Biochemist: The target is a type II toxin-antitoxin system RelE/ParE family toxin from Pseudomonadota: MPRVDLTHDADDDLEKIFDHLARFDAKNAAAKVREIHRELSVLAQSPMIGRPLSGDIRELLIGKRPHGYTARYRYTRGGIVLILSIRSQRQG

The starting antibody Fv, numbered sequentially along each chain, is: VH: EVKLVESGGGLVKPGGSLKLSCAASGFVLRIYGMSWVRQTADKRLEWVASIFGDGSIYYSGSVKGRFTISRDIARNILYLQMSSLRSEDTAMYYCARHNFTDGAIDHWGQGTLVTVSS VL: DVVVTQTPLSLPVSLGDQASISCRSSEVSVNYYGYIGLEWYLQKPGQSPKLLIYKASNRLPGVPDRFSGSGSGTDFTLKISRVEAEDLGVYYCFDANPSKGKFGGGTKLEIK

Modelled complex:
């Protein structure tokens, strides 16, 4: 079963997401980050579920517009799903 | 590369205080659950305290009220403030990172030794 | 409080033997994320512990398939189908309950 790991860039993206949301409500920000954790954990069971983009990079939609996010990731044989970035769906 | 480096251990008398540090690099500490785990001379492992990404904090019953886990998010440092130390607190203290999605401890530091002795 | 009982405390083997280690937790193991929080760690001499198995039965990538974890509820087992020299060390189970986390007492896997 694959395991989900984050790059430092994806860590930074999550921290920015948390900081942005926390300006309005820290409890809601924590809940949203936990939601992102749960949605990304789906990739441990279904690493090919994201739509292919370029090369070995895939894209997973998290949540529903306008409050959703897009995770871009790489899946390698040998059991690592590597999250490369997490961006707001509003931004593109 | 994920790296955890503990420091601040030493010799202290019963009733004393120490503050341990864990410098984290290669990841953003705030995003992950972090723990302190200690190992006594008889090789037993004991979970001590945890702080998770949402700021939730947990202590083992043996240290609750005496130890405080905290983070310096800007410097990427995890702390353990220990007070009212007892001889039973003598151990190698490890800093540990929980996996982002499943919570299992996938990275450990090398440890810092705390000796509580008269 | 959670009590985690790990048996045996010492497990002498010959290379190539099957090894079996038992872990019993006094409560059902649920971790911070809501998963089964039963984990297995190996500590080799002079090293920090290293994760082998999480969620009771999931091998960490890179862990050989001769390691298998099983169990549910309160009773769990780690099996090594054919022990190799690199498998020697102390094995720990961990009930990763967020407020009641408890390691087993350890099992030293060693040559007869």
């Amino acid at each position: 079963m694959p395991r989900v790991d984050l790059t430092h860039d994806a860590d930074d993206d999550l921290e920015k997401i948390f900081d942005h949301l926390a300006r309005f409500d820290a409890k809601n920000a924590a809940a949203k980050v936990r939601e992102i954790h749960r949605e990304l954990s789906v990739l441990a069971q279904s690493p090919m579920i994201g739509r292919p983009l370029s090369g070995d990079i895939r894209e997973l939609l998290i949540g529903k517009r306008p409050h959703g996010y897009t995770a871009r990731y790489r899946y390698t044989r040998g059991g690592i799903v590597l999250i490369l970035s997490i961006r707001s769906q509003r931004q593109g | 590369e994920v790296k955890l480096v503990e420091s601040g251990g030493g010799l202290v008398k019963p009733g004393g205080s120490l503050k341990l540090s864990c410098a984290a690099s290669g990841f953003v500490l705030r995003i992950y659950g972090m723990s302190w785990v200690r190992q006594t001379a008889d090789k037993r492992l004991e979970w001590v305290a945890s702080i998770f990404g949402d700021g939730s904090i947990y202590y083992s019953g043996s240290v609750k009220g005496r130890f405080t886990i905290s983070r310096d998010i800007a410097r990427n440092i995890l702390y353990l403030q220990m007070s009212s130390l007892r001889s039973e607190d003598t151990a190698m203290y490890y800093c540990a990172r929980h996996n982002f999605t499943d919570g299992a401890i996938d990275h450990w530091g090398q440890g810092t030794l705390v000796t509580v002795s008269s | 409080d959670v009590v985690v009982t790990q048996t045996p405390l010492s497990l002498p083997v010959s290379l190539g033997d099957q090894a079996s280690i038992s872990c019993r937790s006094s409560e059902v193991s649920v971790n911070y994320y809501g998963y089964i929080g039963l984990e297995w760690y190996l500590q080799k001499p002079g090293q920090s512990p290293k994760l082998l198995i999480y969620k009771a039965s999931n091998r960490l990538p890179g862990v050989p398939d001769r390691f298998s974890g099983s169990g549910s509820g309160t009773d769990f087992t780690l099996k090594i189908s054919r022990v190799e020299a690199e498998d020697l060390g102390v094995y720990y189970c961990f009930d990763a309950n967020p407020s009641k986390g408890k390691f087993g007492g350890g099992t030293k896997l060693e040559i007869k």

Structural biologist: All structures and changes in binding here are computed, not measured.

Biochemist: What does VH T101->S / VL Y54->N / VL N58->L do?

Structural biologist: It ranks worse. VH S101 keeps threonine's contacts with target V4 and S41, and VL L58 meets target M1. But target R3 loses both the VL Y54 ring and its salt bridge to VH D106, which may outweigh that gain.

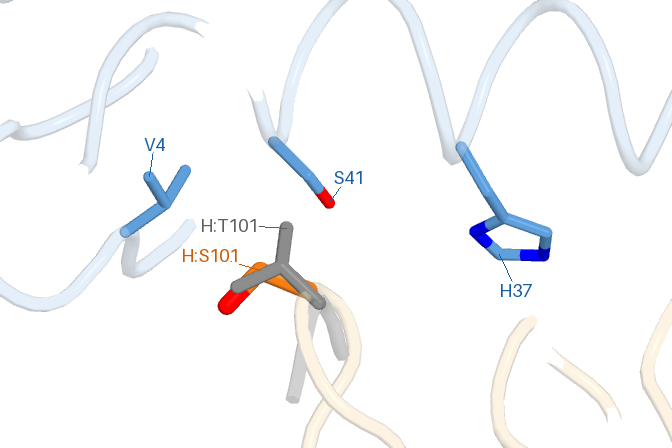
VH T101->S near target V4, H37 and S41, with the old side chain gray, the new orange and the target blue. Dashes in these pictures mark polar contacts in a single prediction; some don't hold up in repeat predictions, and the text doesn't count them.

Biochemist: And VH I31->V / VH N99->H / VL L60->F?

Structural biologist: This comes out ahead in the prediction and becomes the incumbent. In CDR-H3, H99 keeps asparagine's hydrogen bond to target D5 and adds one to the V4 backbone. The smaller VH V31 trades target D11 for F18, while VL F60 still touches R3. The extra bond plausibly helps, though no replacement is tested alone.

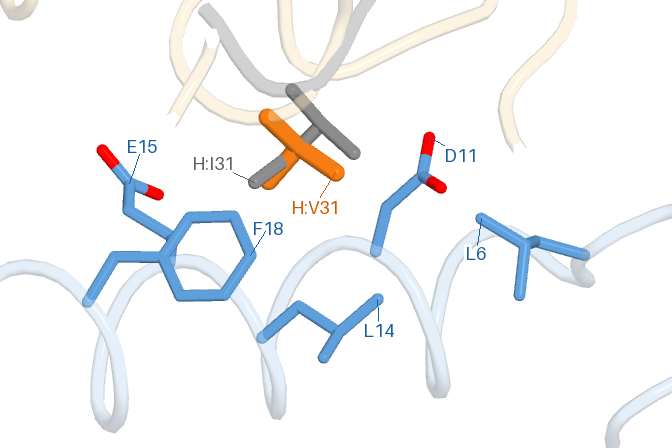
VH I31->V beside target D11, L14, E15 and F18.

Biochemist: How about VH F27->W / VH D54->S / VL Y32->R?

Structural biologist: It is far inferior by the score, with no reliable placement. Serine cannot keep VH D54's salt bridge to target R34, and VL R32 would bring like charge near that arginine.

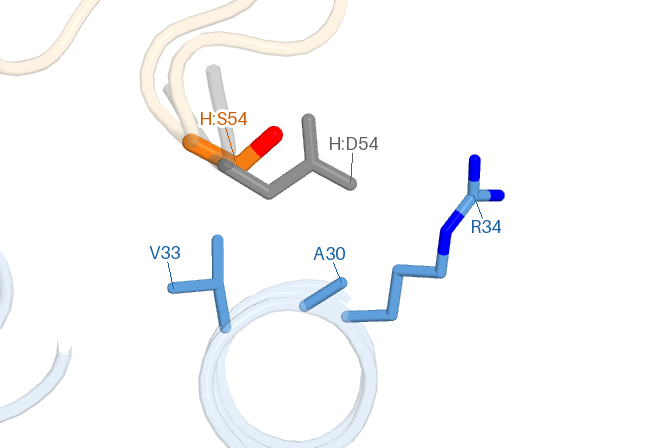
VH D54->S overlaid on the earlier pose, near target A30, V33 and R34.

Biochemist: What of VH V31->T / VL Y32->K / VL Y35->F / VL Y54->M?

Structural biologist: It is much less likely to bind, by the model, and its position is uncertain. Threonine would put a hydroxyl by hydrophobic target L14 and F18, and lysine a positive charge by R34. Either could hurt.

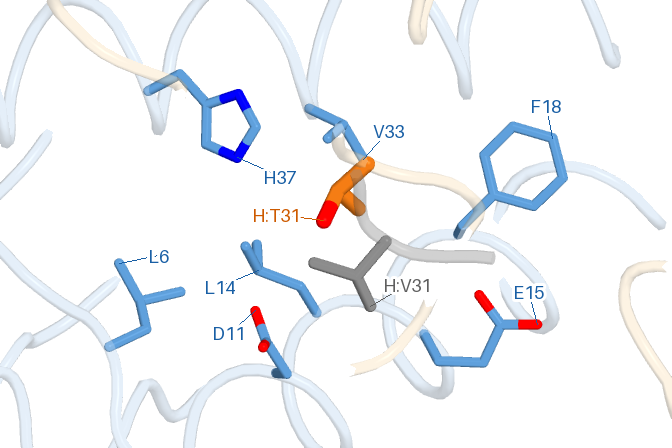
VH V31->T near target L14, E15 and F18.

Biochemist: Suppose we take VH F100->T / VL Y33->L / VL Y35->Q.

Structural biologist: That ranks far worse. VH F100 lies against target L6, L14, F18, H37 and L40, whereas threonine reaches only H37, probably leaving a hydrophobic hollow unfilled. The VL replacements also give up target H37 and S41.

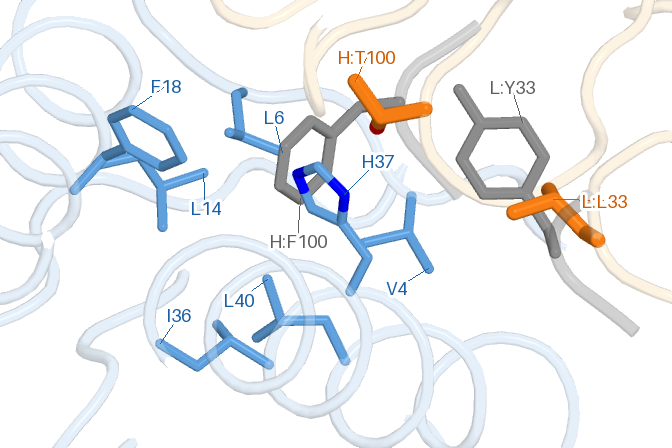
VH F100->T / VL Y33->L near target L6, L14, H37 and L40.

Biochemist: And VH Y32->D / VH D54->S / VH A104->Y / VL Y35->D?

Structural biologist: The prediction puts it far behind, without a dependable pose. VH Y32 hydrogen-bonds to target D11, which aspartate would tend to repel, and the acid facing target R34 is again removed.

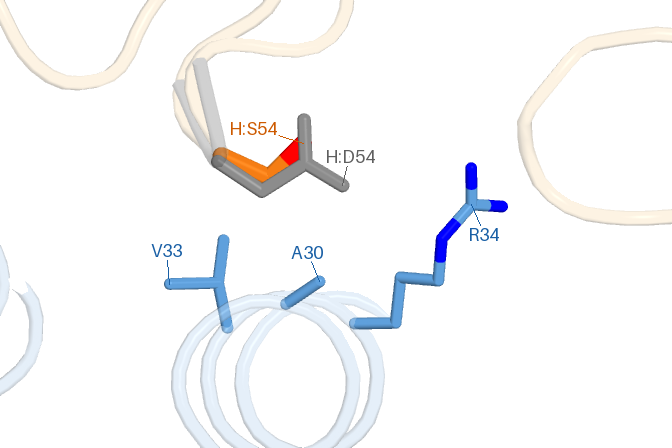
VH D54->S superposed on the earlier pose, beside target A30, V33 and R34.

Biochemist: Where does VH S56->R / VH F100->Y / VH D102->G / VL F60->Q land?

Structural biologist: Far below the incumbent by the score, and the model cannot place it reliably. Glycine removes VH D102's salt bridge to target R3, and tyrosine's hydroxyl may suit the leucines around VH F100 poorly.

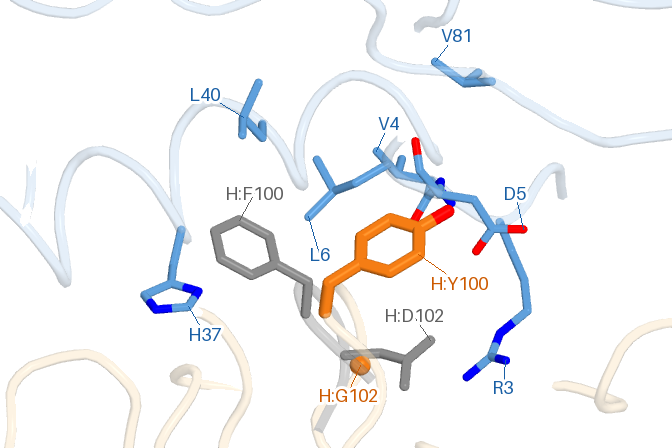
VH F100->Y / VH D102->G laid over the earlier pose, near target R3, L6, H37 and L40.

Biochemist: What about VH G53->A / VL Y35->P / VL S57->T / VL F60->A?

Structural biologist: It is more likely to bind, by the model, and takes over as incumbent. In CDR-H2, alanine's methyl rests against target F18, which glycine only grazed, and VH V31 picks up target D11. VL T57 stays clear of the target, while VL contacts with S41, R3 and R34 are lost. Better hydrophobic fit may compensate, but the contacts do not fully explain the gain.

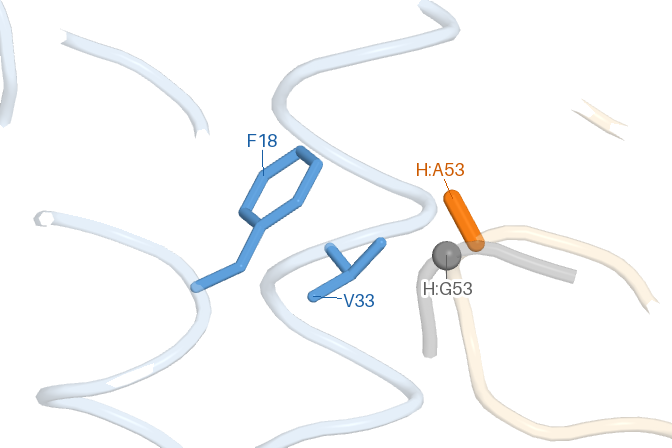
VH G53->A beside target F18 and V33.

Biochemist: From there, VH A53->T / VH D102->E / VL Y32->G / VL Y33->T?

Structural biologist: It ranks much worse. VH T53 swaps target F18 for a hydrogen bond to H37, which loses its contact with VL Y33. VH E102 keeps the charge but not the salt bridge to target R3, suggesting that length matters.

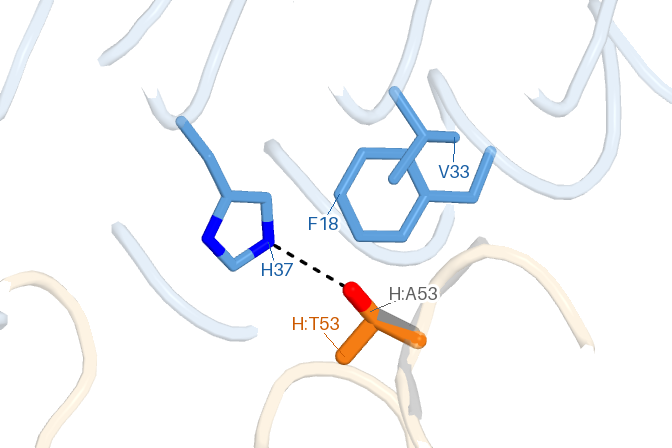
VH A53->T near target F18, V33 and H37.

Biochemist: How does VH Y58->E / VH T101->E / VL P61->W fare?

Structural biologist: By the score it is greatly inferior. VH E101 keeps target S41 but loses V4, perhaps for want of threonine's methyl. The bulky VL W61 leaves target R3 for G78 and I80, and VH A53 slips off F18.

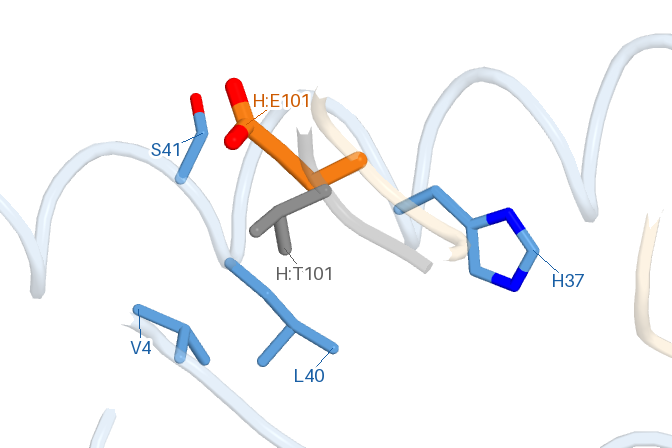
VH T101->E near target V4, L40 and S41.

Biochemist: And VH G26->V / VH V31->G / VH D102->E?

Structural biologist: That comes out far behind in the prediction. Without a side chain, VH 31 in CDR-H1 gives up target D11, L14 and E15. Glutamate again fails to hold target R3.

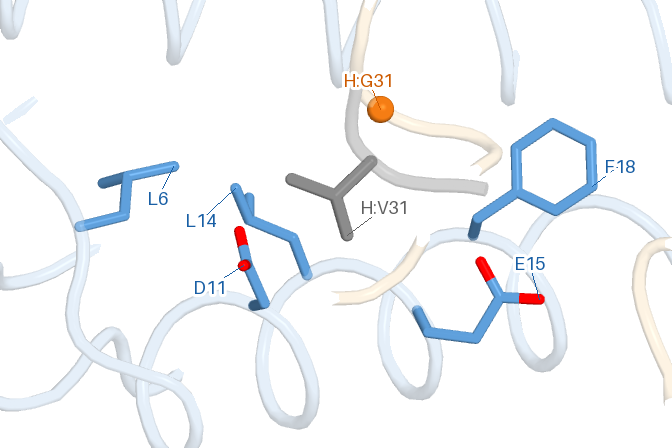
VH V31->G beside target D11, L14 and E15.

Biochemist: What happens with VH H99->L / VL Y33->L / VL Y54->V / VL P61->Q?

Structural biologist: It ranks far worse, with no trustworthy pose. Leucine's side chain cannot supply VH H99's hydrogen bonds to target V4 and D5, and the VL rings against target H37 and R3 disappear too.

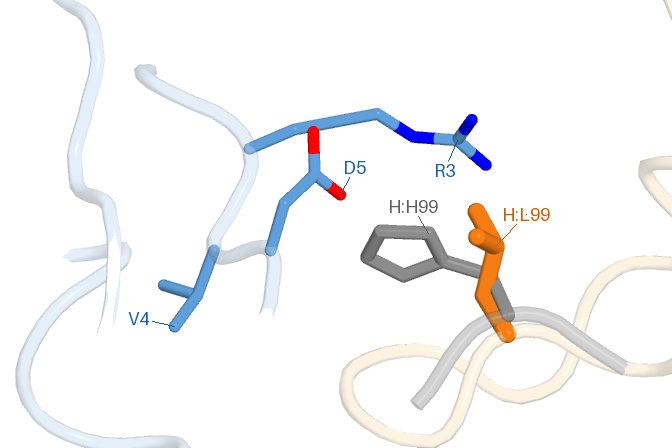
VH H99->L overlaid on the earlier pose, near target R3, V4 and D5.

Biochemist: Take VH S56->E / VH H99->A / VH T101->V / VL N58->T.

Structural biologist: The model finds it much less likely to bind. VH V101 retains target V4 and S41, but VH A99 loses R3, V4 and D5, and the VH D102 salt bridge goes. Losing histidine seems the likeliest cause.

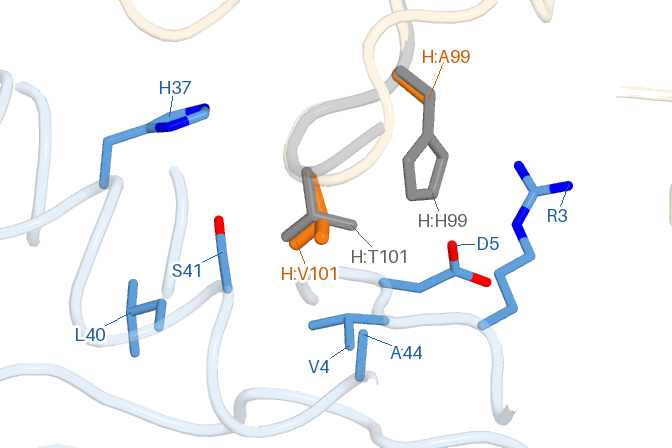
VH T101->V / VH H99->A near target R3, V4, D5 and S41.

Biochemist: And VH R30->E / VH V31->I / VL Y33->S?

Structural biologist: This is far inferior by the score, and its placement is doubtful. VH R30 pairs with target D19, so glutamate would turn attraction into repulsion. Isoleucine fitted in the starting design, making that reversal or the lost VL Y33 ring more suspect.

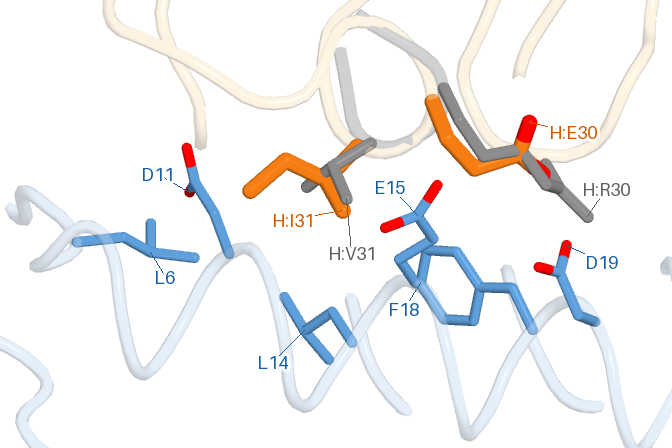
VH V31->I / VH R30->E laid over the earlier pose, near target L14, E15, F18 and D19.

Biochemist: What does the step VH H99->N / VL Y32->F / VL P35->N / VL N58->D give?

Structural biologist: It ranks worse. Asparagine still touches target R3, but here makes neither of histidine's hydrogen bonds. The VL positions have little target contact before or after, so the loss probably lies at VH 99.

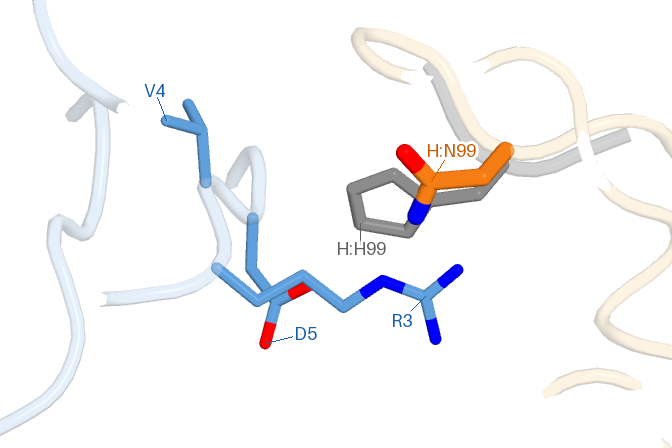
VH H99->N beside target R3, V4 and D5.

Biochemist: How about VH F27->R / VH V31->R / VL Y54->M?

Structural biologist: In the prediction it falls far behind. The arginines form salt bridges with target D11, D12, E15 and D19, and VL M54 still touches R3. But the binder shifts, breaking VH V28's backbone hydrogen bond to target D11 and VH A53's contact with F18. Added charge pairs apparently cannot make up for the altered fit.

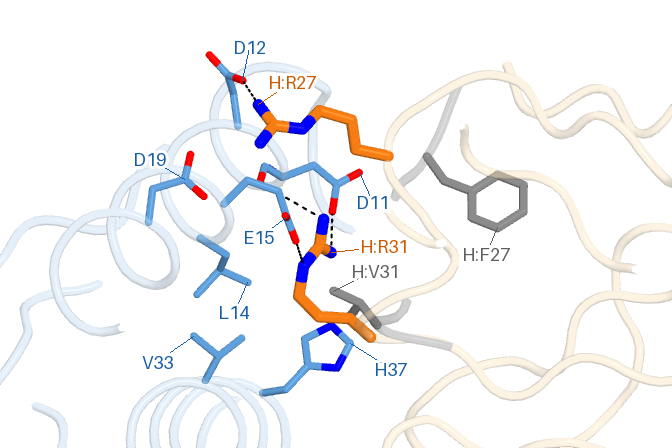
VH V31->R / VH F27->R near target D11, D12, E15 and D19, with the old binder laid onto the new pose.

Biochemist: And VH F100->L / VH D106->H / VL Y54->H?

Structural biologist: It is inferior by the score. Leucine keeps target L6 and H37 but misses L14 and L40, seemingly too small for the space. VH H106 hydrogen-bonds to target R3, which nevertheless loses the VL ring and the VH D102 salt bridge.

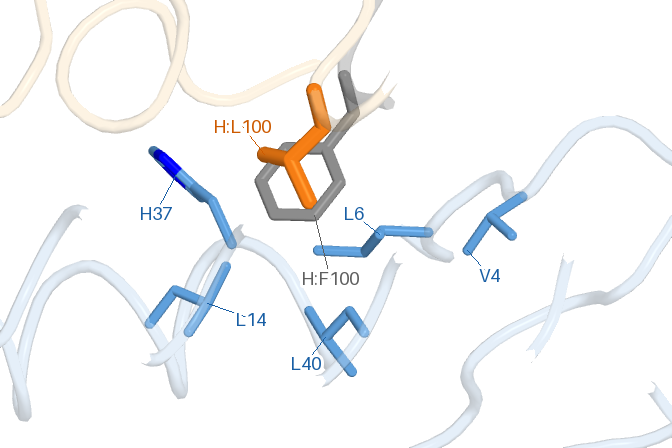
VH F100->L among target L6, L14, H37 and L40.

Biochemist: Which design is best overall?

Structural biologist: The one carrying VH I31->V / VH G53->A / VH N99->H / VL Y35->P / VL S57->T / VL L60->A. It ranks far better than the start, and its interface is confidently predicted. Its sequence is: VH: EVKLVESGGGLVKPGGSLKLSCAASGFVLRVYGMSWVRQTADKRLEWVASIFADGSIYYSGSVKGRFTISRDIARNILYLQMSSLRSEDTAMYYCARHHFTDGAIDHWGQGTLVTVSS VL: DVVVTQTPLSLPVSLGDQASISCRSSEVSVNYYGPIGLEWYLQKPGQSPKLLIYKATNRAPGVPDRFSGSGSGTDFTLKISRVEAEDLGVYYCFDANPSKGKFGGGTKLEIK

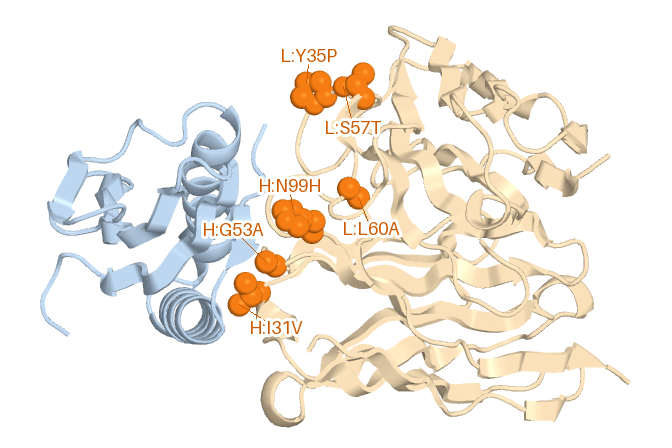
The final complex, with the target pale blue, the binder pale orange and side chains differing from the start as orange spheres.

Biochemist: So what does this target want?

Structural biologist: The predictions favor an interface carried mainly by VH, though the replacements always come in groups. In CDR-H3, they favor phenylalanine at 100 among target L6, L14, H37 and L40, histidine at 99 bonding to V4 and D5, threonine at 101 against V4 and S41, and a short acid at 102 for R3.

Compact hydrophobic side chains suit VH 31 and 53, by target L14 and F18. VH R30 and D54 supply opposite charges for target D19 and R34, while VH Y32 and the V28 backbone bond to D11. In VL, the Y33 ring covers target H37, and Y54 and P61 flank R3.

The predictions discourage shrinking VH F100, stripping VH 99 of its hydrogen bonds, lengthening VH D102, placing like charges together, and adding long arginines to CDR-H1 that shift the pose.